# Side-chain swaps in a nanobody against a helix-turn-helix protein

The target is a helix-turn-helix domain protein from Cyanophyceae.

Target sequence: MMSSVTDSNSSSIKQRFGKAVRRRRRELDLSQEYLAELAGLHRTYISNLERGMINPTLENMERLAQGLEISLTRLFVEYGVEGEDK

Starting nanobody, numbered sequentially along the chain: QVQLVESGGGLVQAGASLRLSCAASGSIDDSGINIFGWYRQAPGKQRELVAAIIDQWGLANYADSVKGRFTISRDRAKNMVYLQMNSLKPEDTAVYYCNFLQFSDSGVRESWGQGTQVTVSS

A model of the two together, with the target as the first chain:
Amino acid sequence: MMSSVTDSNSSSIKQRFGKAVRRRRRELDLSQEYLAELAGLHRTYISNLERGMINPTLENMERLAQGLEISLTRLFVEYGVEGEDK
Amino acid sequence: QVQLVESGGGLVQAGASLRLSCAASGSIDDSGINIFGWYRQAPGKQRELVAAIIDQWGLANYADSVKGRFTISRDRAKNMVYLQMNSLKPEDTAVYYCNFLQFSDSGVRESWGQGTQVTVSS
Repeated sequence: MMSSVTDSNSSSIKQRFGKAVRRRRRELDLSQEYLAELAGLHRTYISNLERGMINPTLENMERLAQGLEISLTRLFVEYGVEGEDK
Repeated sequence: QVQLVESGGGLVQAGASLRLSCAASGSIDDSGINIFGWYRQAPGKQRELVAAIIDQWGLANYADSVKGRFTISRDRAKNMVYLQMNSLKPEDTAVYYCNFLQFSDSGVRESWGQGTQVTVSS
């Protein structure tokens, strides 16, 4: 088991969503800038969201899911549970 | 903790319909995102998502292999989740599991039912 010094095992829903977005983005090999362009959002918004610092609106969650080529439902069920032990 | 009990499985002919039911009981916290889902696992295959619904928004998603044939629905008053399965094919043969997934500030909670067998013969 990798040490959790760099990662927390307790995550807020914002942190969990942000990690899900980051994981899917990295799986698609997209930069934060390019995802921001696809979603019609600013790169700084993407960066802060991925760190769990943003409580996104439903509309922005849908924009992100569309930019990540995945339904919002699947984003939660396929990427929202990873990193729970961090 | 949420407990889930499936029912409605059985042996049917290809082309038939079945409705699976999932009775949910226990405390369901509405302070986060609650997702009910149906998964299936055929012998020798990995478990796969069939359908899921975000309880708060009624937003459903389906596996490509079942789109247009299966419908997930939620009855909050009866605390039930359903999977209406129409135009069944032999390849739909599997054990079907109800799933509950909750995302909240206290973490992720997940519950599974015991499963119900669906067998579709030609």

All structures and changes in binding described here come from computation, not measurement.

## CDR3 and the target's tail

What does Glu110Lys do to the starting nanobody?

It is predicted to boost binding. Glu110 has no lasting contact, and Lys110 only grazes target Asp85, so the benefit may come from removing a negative charge near the target's acidic tail. This variant becomes the reference, the best design so far, on which further swaps are made and judged.

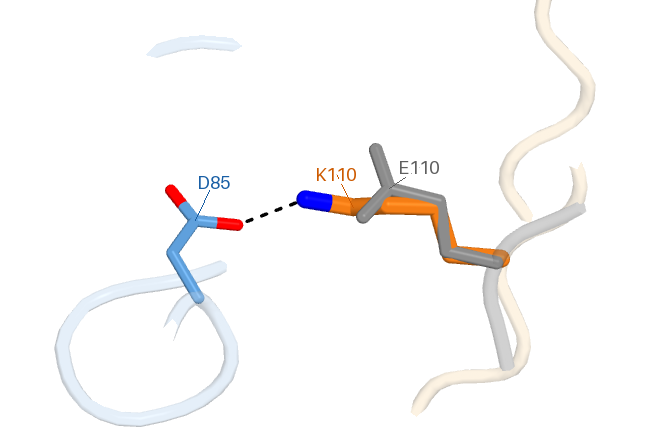
Glu110Lys beside target Asp85, with the old side chain gray, the new one orange and the target blue. In every panel, a dashed line is a polar contact in that particular model; some don't hold up in repeat predictions, and the text doesn't count them.

## The CDR2 and CDR3 contacts

How do Leu59Ile, Asn61Thr and Asp105Glu fare together?

The variant is a better predicted binder and becomes the reference. Ile59 keeps the backbone hydrogen bond to target Thr73. Thr61 still bonds to target Ser71 but rests against Arg74 instead of bonding to it, while Glu105 gives up a bond to target Ile13. Backbone bonds appear from binder Tyr62 to target Arg74 and binder Gly107 to target Asn9. No single swap can be credited.

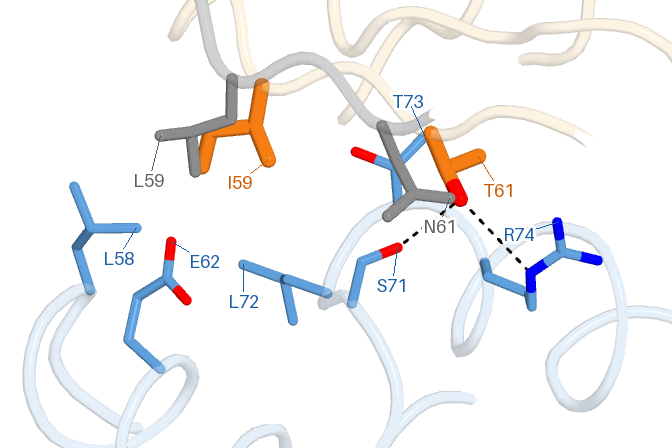
Asn61Thr and Leu59Ile with target Ser71, Leu72, Thr73 and Arg74.

What follows from Ile59Val, Gly107Asp and Val108Pro?

They are predicted to diminish binding sharply, and no reliable bound structure emerges. In the reference, Ile59 bonds to target Thr73, Gly107 bonds to target Asn9 and Val108 leans on target Arg16. Losing a flexible glycine while adding a rigid proline may distort CDR3.

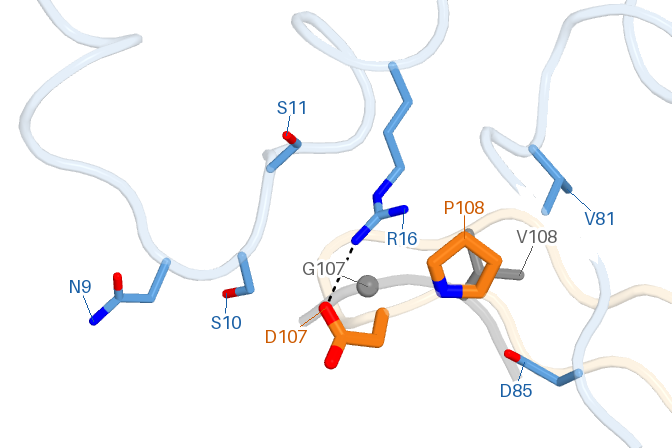
Val108Pro and Gly107Asp with target Asn9, Arg16 and Val81.

How does a variant with Ile54Leu, Thr61Ile and Ser106Thr compare?

It is a poorer predicted binder. Leu54 still meets target Leu72 and Thr73, and position 106 stays peripheral, but Ile61 lacks the hydroxyl that bonds to target Ser71. That loss may contribute, as may binder Trp57 leaving target Met61 and binder Leu101 leaving target Val77.

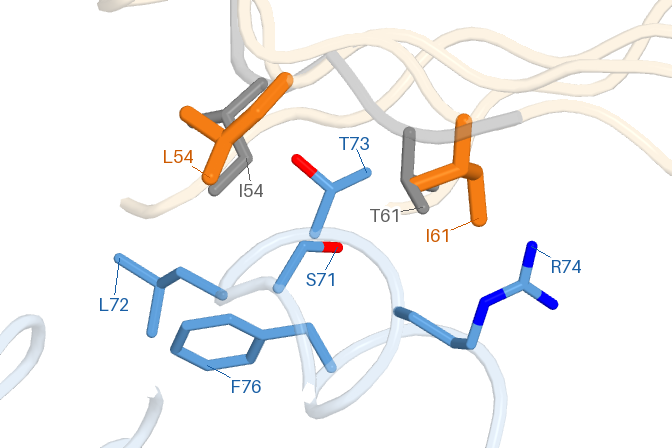
Thr61Ile and Ile54Leu with target Ser71, Leu72, Thr73 and Arg74.

What happens with Trp57Tyr, Ala60Val and Leu101Pro?

The result is a far poorer predicted binder whose placement is uncertain. In the reference, Trp57 covers target Leu58, Met61 and Leu72, Ala60 skims target Thr73, and Leu101 meets target Val77 and Val81. A smaller ring could cover less hydrophobic surface, and proline could disturb the base of CDR3.

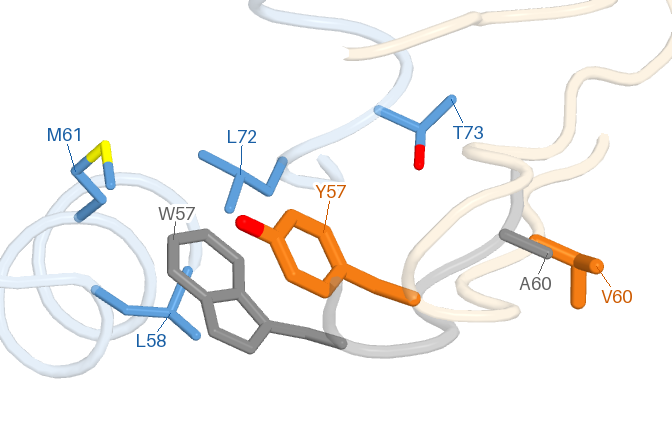
Trp57Tyr and Ala60Val with target Leu58, Met61, Leu72 and Thr73.

## The middle of CDR3

What does Phe103Val do by itself?

This swap is predicted to diminish binding greatly. Phe103 nestles among target Ile13, Arg16, Phe76, Gly80 and Val81, whereas valine yields no dependable complex. Valine is hydrophobic too, but probably too short to fill the site.

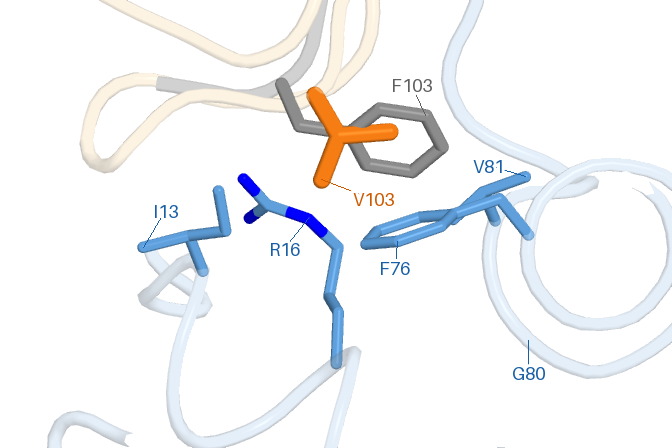
Phe103Val with target Ile13, Arg16, Phe76, Gly80 and Val81.

What about Phe103Ile together with Val108Ala and Lys110Phe?

This is a much poorer predicted binder. Ile103 keeps most of the ring's partners but misses target Gly80. Ala108 moves from target Arg16 to Val81 and Asp85, and Phe110 loses the bonds that lysine makes in this reference to the backbone of target Asp85 and Lys86. The result fits a preference for a ring at 103, though the accompanying swaps may share the blame.

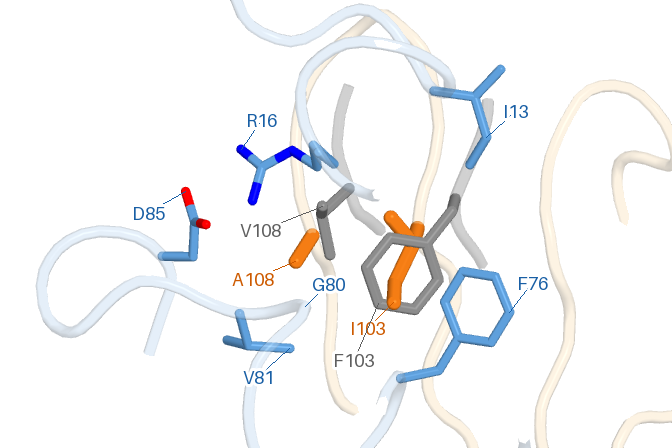
Phe103Ile and Val108Ala with target Arg16, Phe76, Gly80, Val81 and Asp85.

## Around target Ser71 to Val81

What is the effect of Thr61Asn, Ser104Gly and Arg109Ser?

Together they are predicted to diminish binding steeply, leaving the bound arrangement unresolved. Thr61 bonds to target Ser71, but so does asparagine in the starting design. Binder Ser104 makes only glancing contact and Arg109 has no stable partner, so the contacts do not explain the drop.

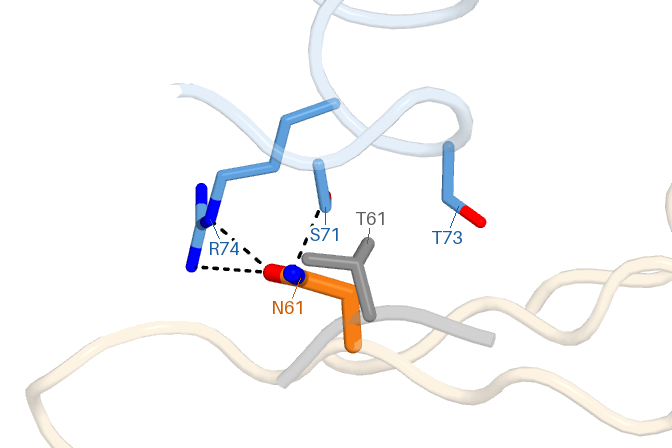
Thr61Asn with target Ser71, Thr73 and Arg74.

How does the nanobody respond to Ile33Glu, Ile35Met and Thr61Ile?

It becomes a far poorer predicted binder and cannot be placed with confidence. In the reference's CDR1, Ile33 lies against target Ile13 and Phe76, and Ile35 against target Phe76 and Val77. A charged glutamate probably suits this oily patch badly, and Ile61 again removes the hydroxyl facing target Ser71.

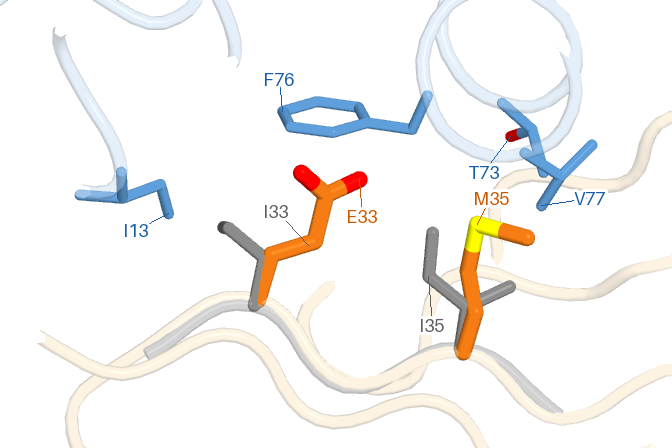
Ile33Glu and Ile35Met, laid onto the earlier design's pose, with target Ile13, Thr73, Phe76 and Val77.

What does Leu101Tyr do alone?

It is predicted to diminish binding substantially. Tyr101 keeps leucine's contacts with target Val77 and Val81 and adds packing and a hydrogen bond at Phe76. Yet despite further gains nearby, binder Ile33, Ile54 and Thr61 lose their packing against target Ile13, Leu72 and Arg74, respectively. The bulkier side chain may win local contacts at the expense of overall fit.

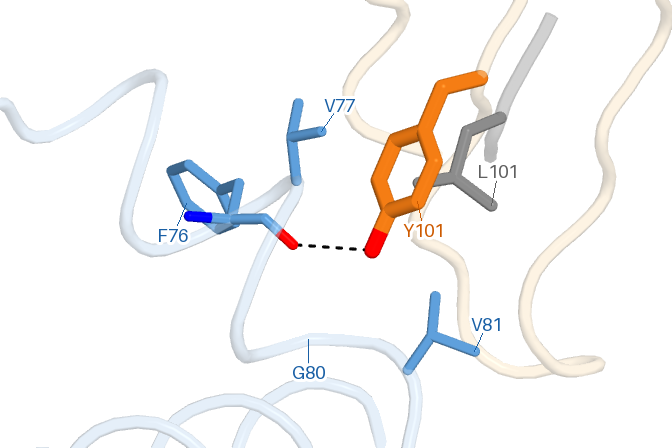
Leu101Tyr with target Phe76, Val77, Gly80 and Val81.

## CDR3 between the target's two ends

Where do Ser104Asn, Gly107Tyr and Lys110Phe lead?

Predicted binding is essentially unchanged, so the reference stays. Position 104 remains marginal, and Tyr107 loses the backbone bond to target Asn9. Phe110 exchanges lysine's bonds to the tail for broader packing and a backbone bond with target Thr6. Gains and losses may cancel.

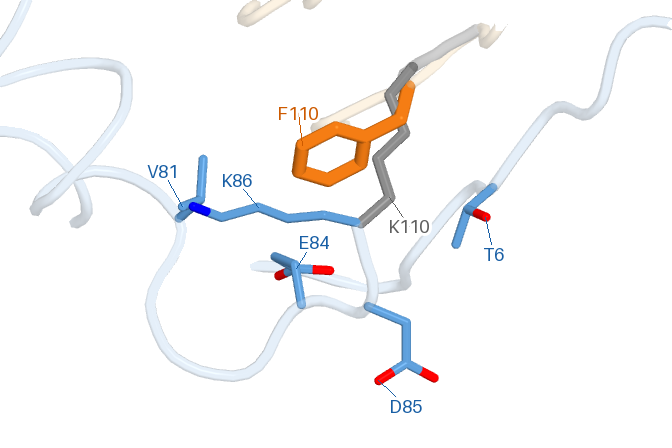
Lys110Phe with target Thr6, Val81, Glu84, Asp85 and Lys86.

What comes of Leu101Ile, Ser104Glu and Val108Ala?

These swaps are predicted to boost binding, and all enter the reference. Ile101 touches the target more lightly than leucine. Position 104 gains a backbone bond to target Arg16, while Ala108 leaves that arginine to pair backbones with target Glu82. Binder Phe103 also shifts from target Ile13 and Arg16 toward Glu82. The benefit may lie in a reseated loop, but no swap is tested alone.

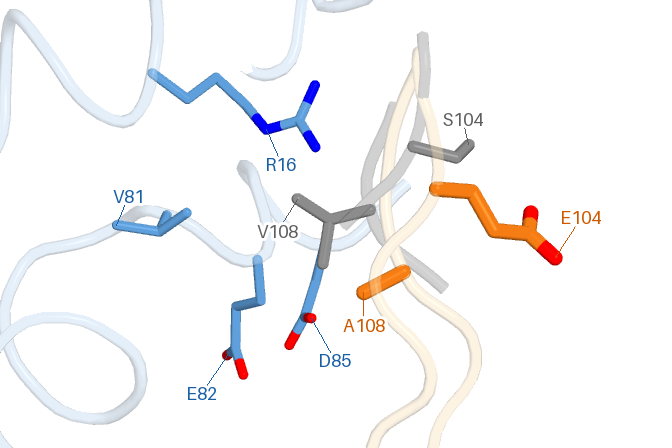
Val108Ala and Ser104Glu with target Arg16, Val81, Glu82 and Asp85.

## CDR2 beside target Thr73

How do Ile59Ser, Thr61Asp and Ile101Leu affect this reference?

They make it a much poorer predicted binder. Ser59 keeps the backbone bond to target Thr73 but loses packing against Glu62. Asp61 trades the bond to target Ser71 for a salt bridge with Arg74, and contacts at binder position 101 hardly change. Binder Trp57 also leaves target Met61. The new charge pair apparently cannot offset the losses.

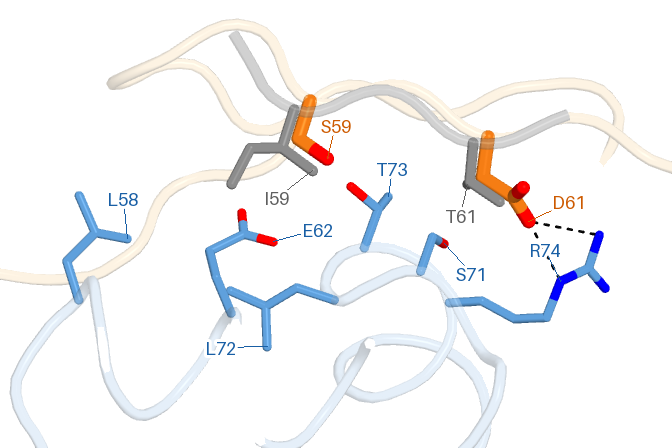
Thr61Asp and Ile59Ser with target Glu62, Ser71, Thr73 and Arg74.

What results from Ile59His, Glu104Arg and Ser106Glu?

The combination is predicted to diminish binding strongly. His59 adds a bond to target Thr73 but leaves Glu62, Arg104 keeps the backbone bond to target Arg16, and Glu106 stays peripheral. Binder Ile54, Trp57 and Thr61 each lose some packing. Histidine may unsettle CDR2, and a positive charge near target Arg16 could add repulsion.

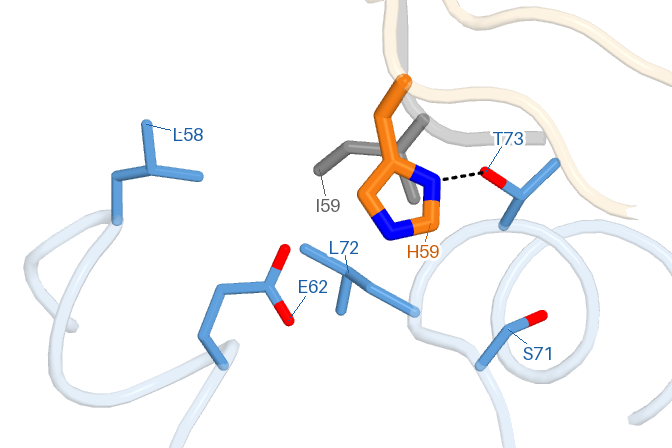
Ile59His with target Glu62, Ser71 and Thr73.

## CDR3 beside target Arg16

What if Glu104Ser, Glu105Asp and Lys110Glu restore the starting residues at those positions?

A far poorer predicted binder results, with no trustworthy complex. In the reference, the backbones of Glu104 and Glu105 bond to target Arg16, Glu105 also engages target Ser12 and Ile13, and Lys110 forms a salt bridge with target Glu82. Reversing that lysine's charge plausibly turns attraction into repulsion, though the other swaps may matter too.

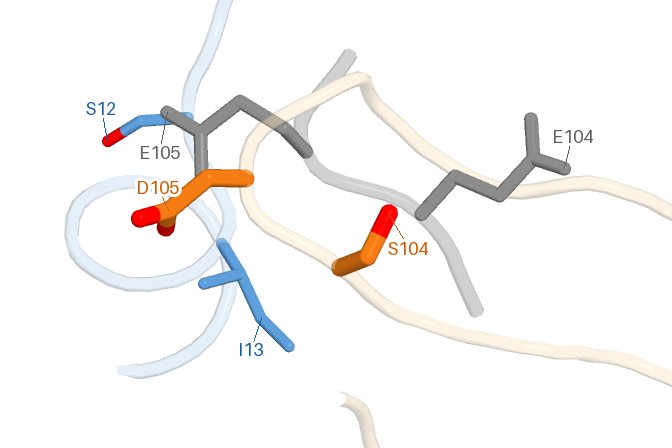
Glu105Asp and Glu104Ser with target Ser12 and Ile13.

How do Ile54Val, Ser106Thr and Gly107Gln turn out?

They are predicted to diminish binding severely, and the nanobody's position is left in doubt. In the reference, Ile54 rests on target Leu72 and Thr73, Ser106 makes only faint contacts, and the Gly107 backbone bonds to target Arg16. Valine may reach less well, and the larger CDR3 residues may reshape the turn.

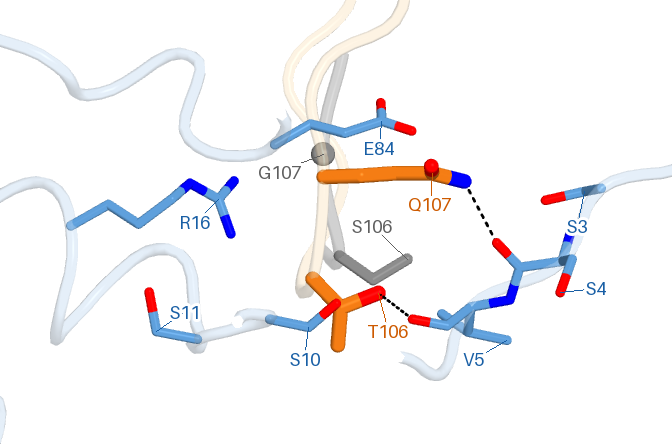
Ser106Thr and Gly107Gln with target Ser10, Ser11, Arg16 and Glu84.

## The whole interface

The best design overall carries Leu59Ile, Asn61Thr, Leu101Ile, Ser104Glu, Asp105Glu, Val108Ala and Glu110Lys. It is a far better predicted binder than the starting nanobody, with a confidently modelled interface.

Final sequence: QVQLVESGGGLVQAGASLRLSCAASGSIDDSGINIFGWYRQAPGKQRELVAAIIDQWGIATYADSVKGRFTISRDRAKNMVYLQMNSLKPEDTAVYYCNFIQFEESGARKSWGQGTQVTVSS

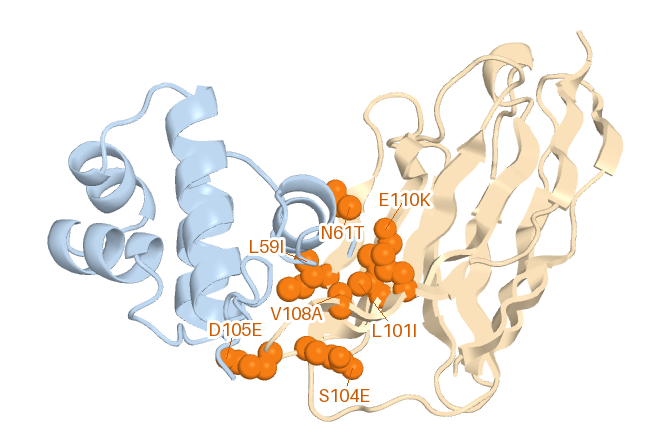
The final complex, with the target pale blue, the binder pale orange and side chains that differ from the start as orange spheres.

The predictions favor a hydrophobic core, with binder Ile33, Ile35 and Phe103 around target Phe76, and binder Ile54 and Trp57 around target Leu72. Beside it, they favor isoleucine at binder position 59 and threonine at 61, bonded to target Ser71. In CDR3, they favor backbone bonds to target Ile13, Arg16 and Glu82, seen with binder Glu104, Glu105, Gly107 and Ala108.

Single swaps give the clearest guidance: keep the large ring at 103, prefer an aliphatic side chain to tyrosine at 101, and choose lysine over glutamate at 110. Combined swaps argue more tentatively against charge at 33, polar residues at 59 and proline in CDR3. An added hydrogen bond or salt bridge does not by itself make a better predicted binder when the surrounding packing suffers.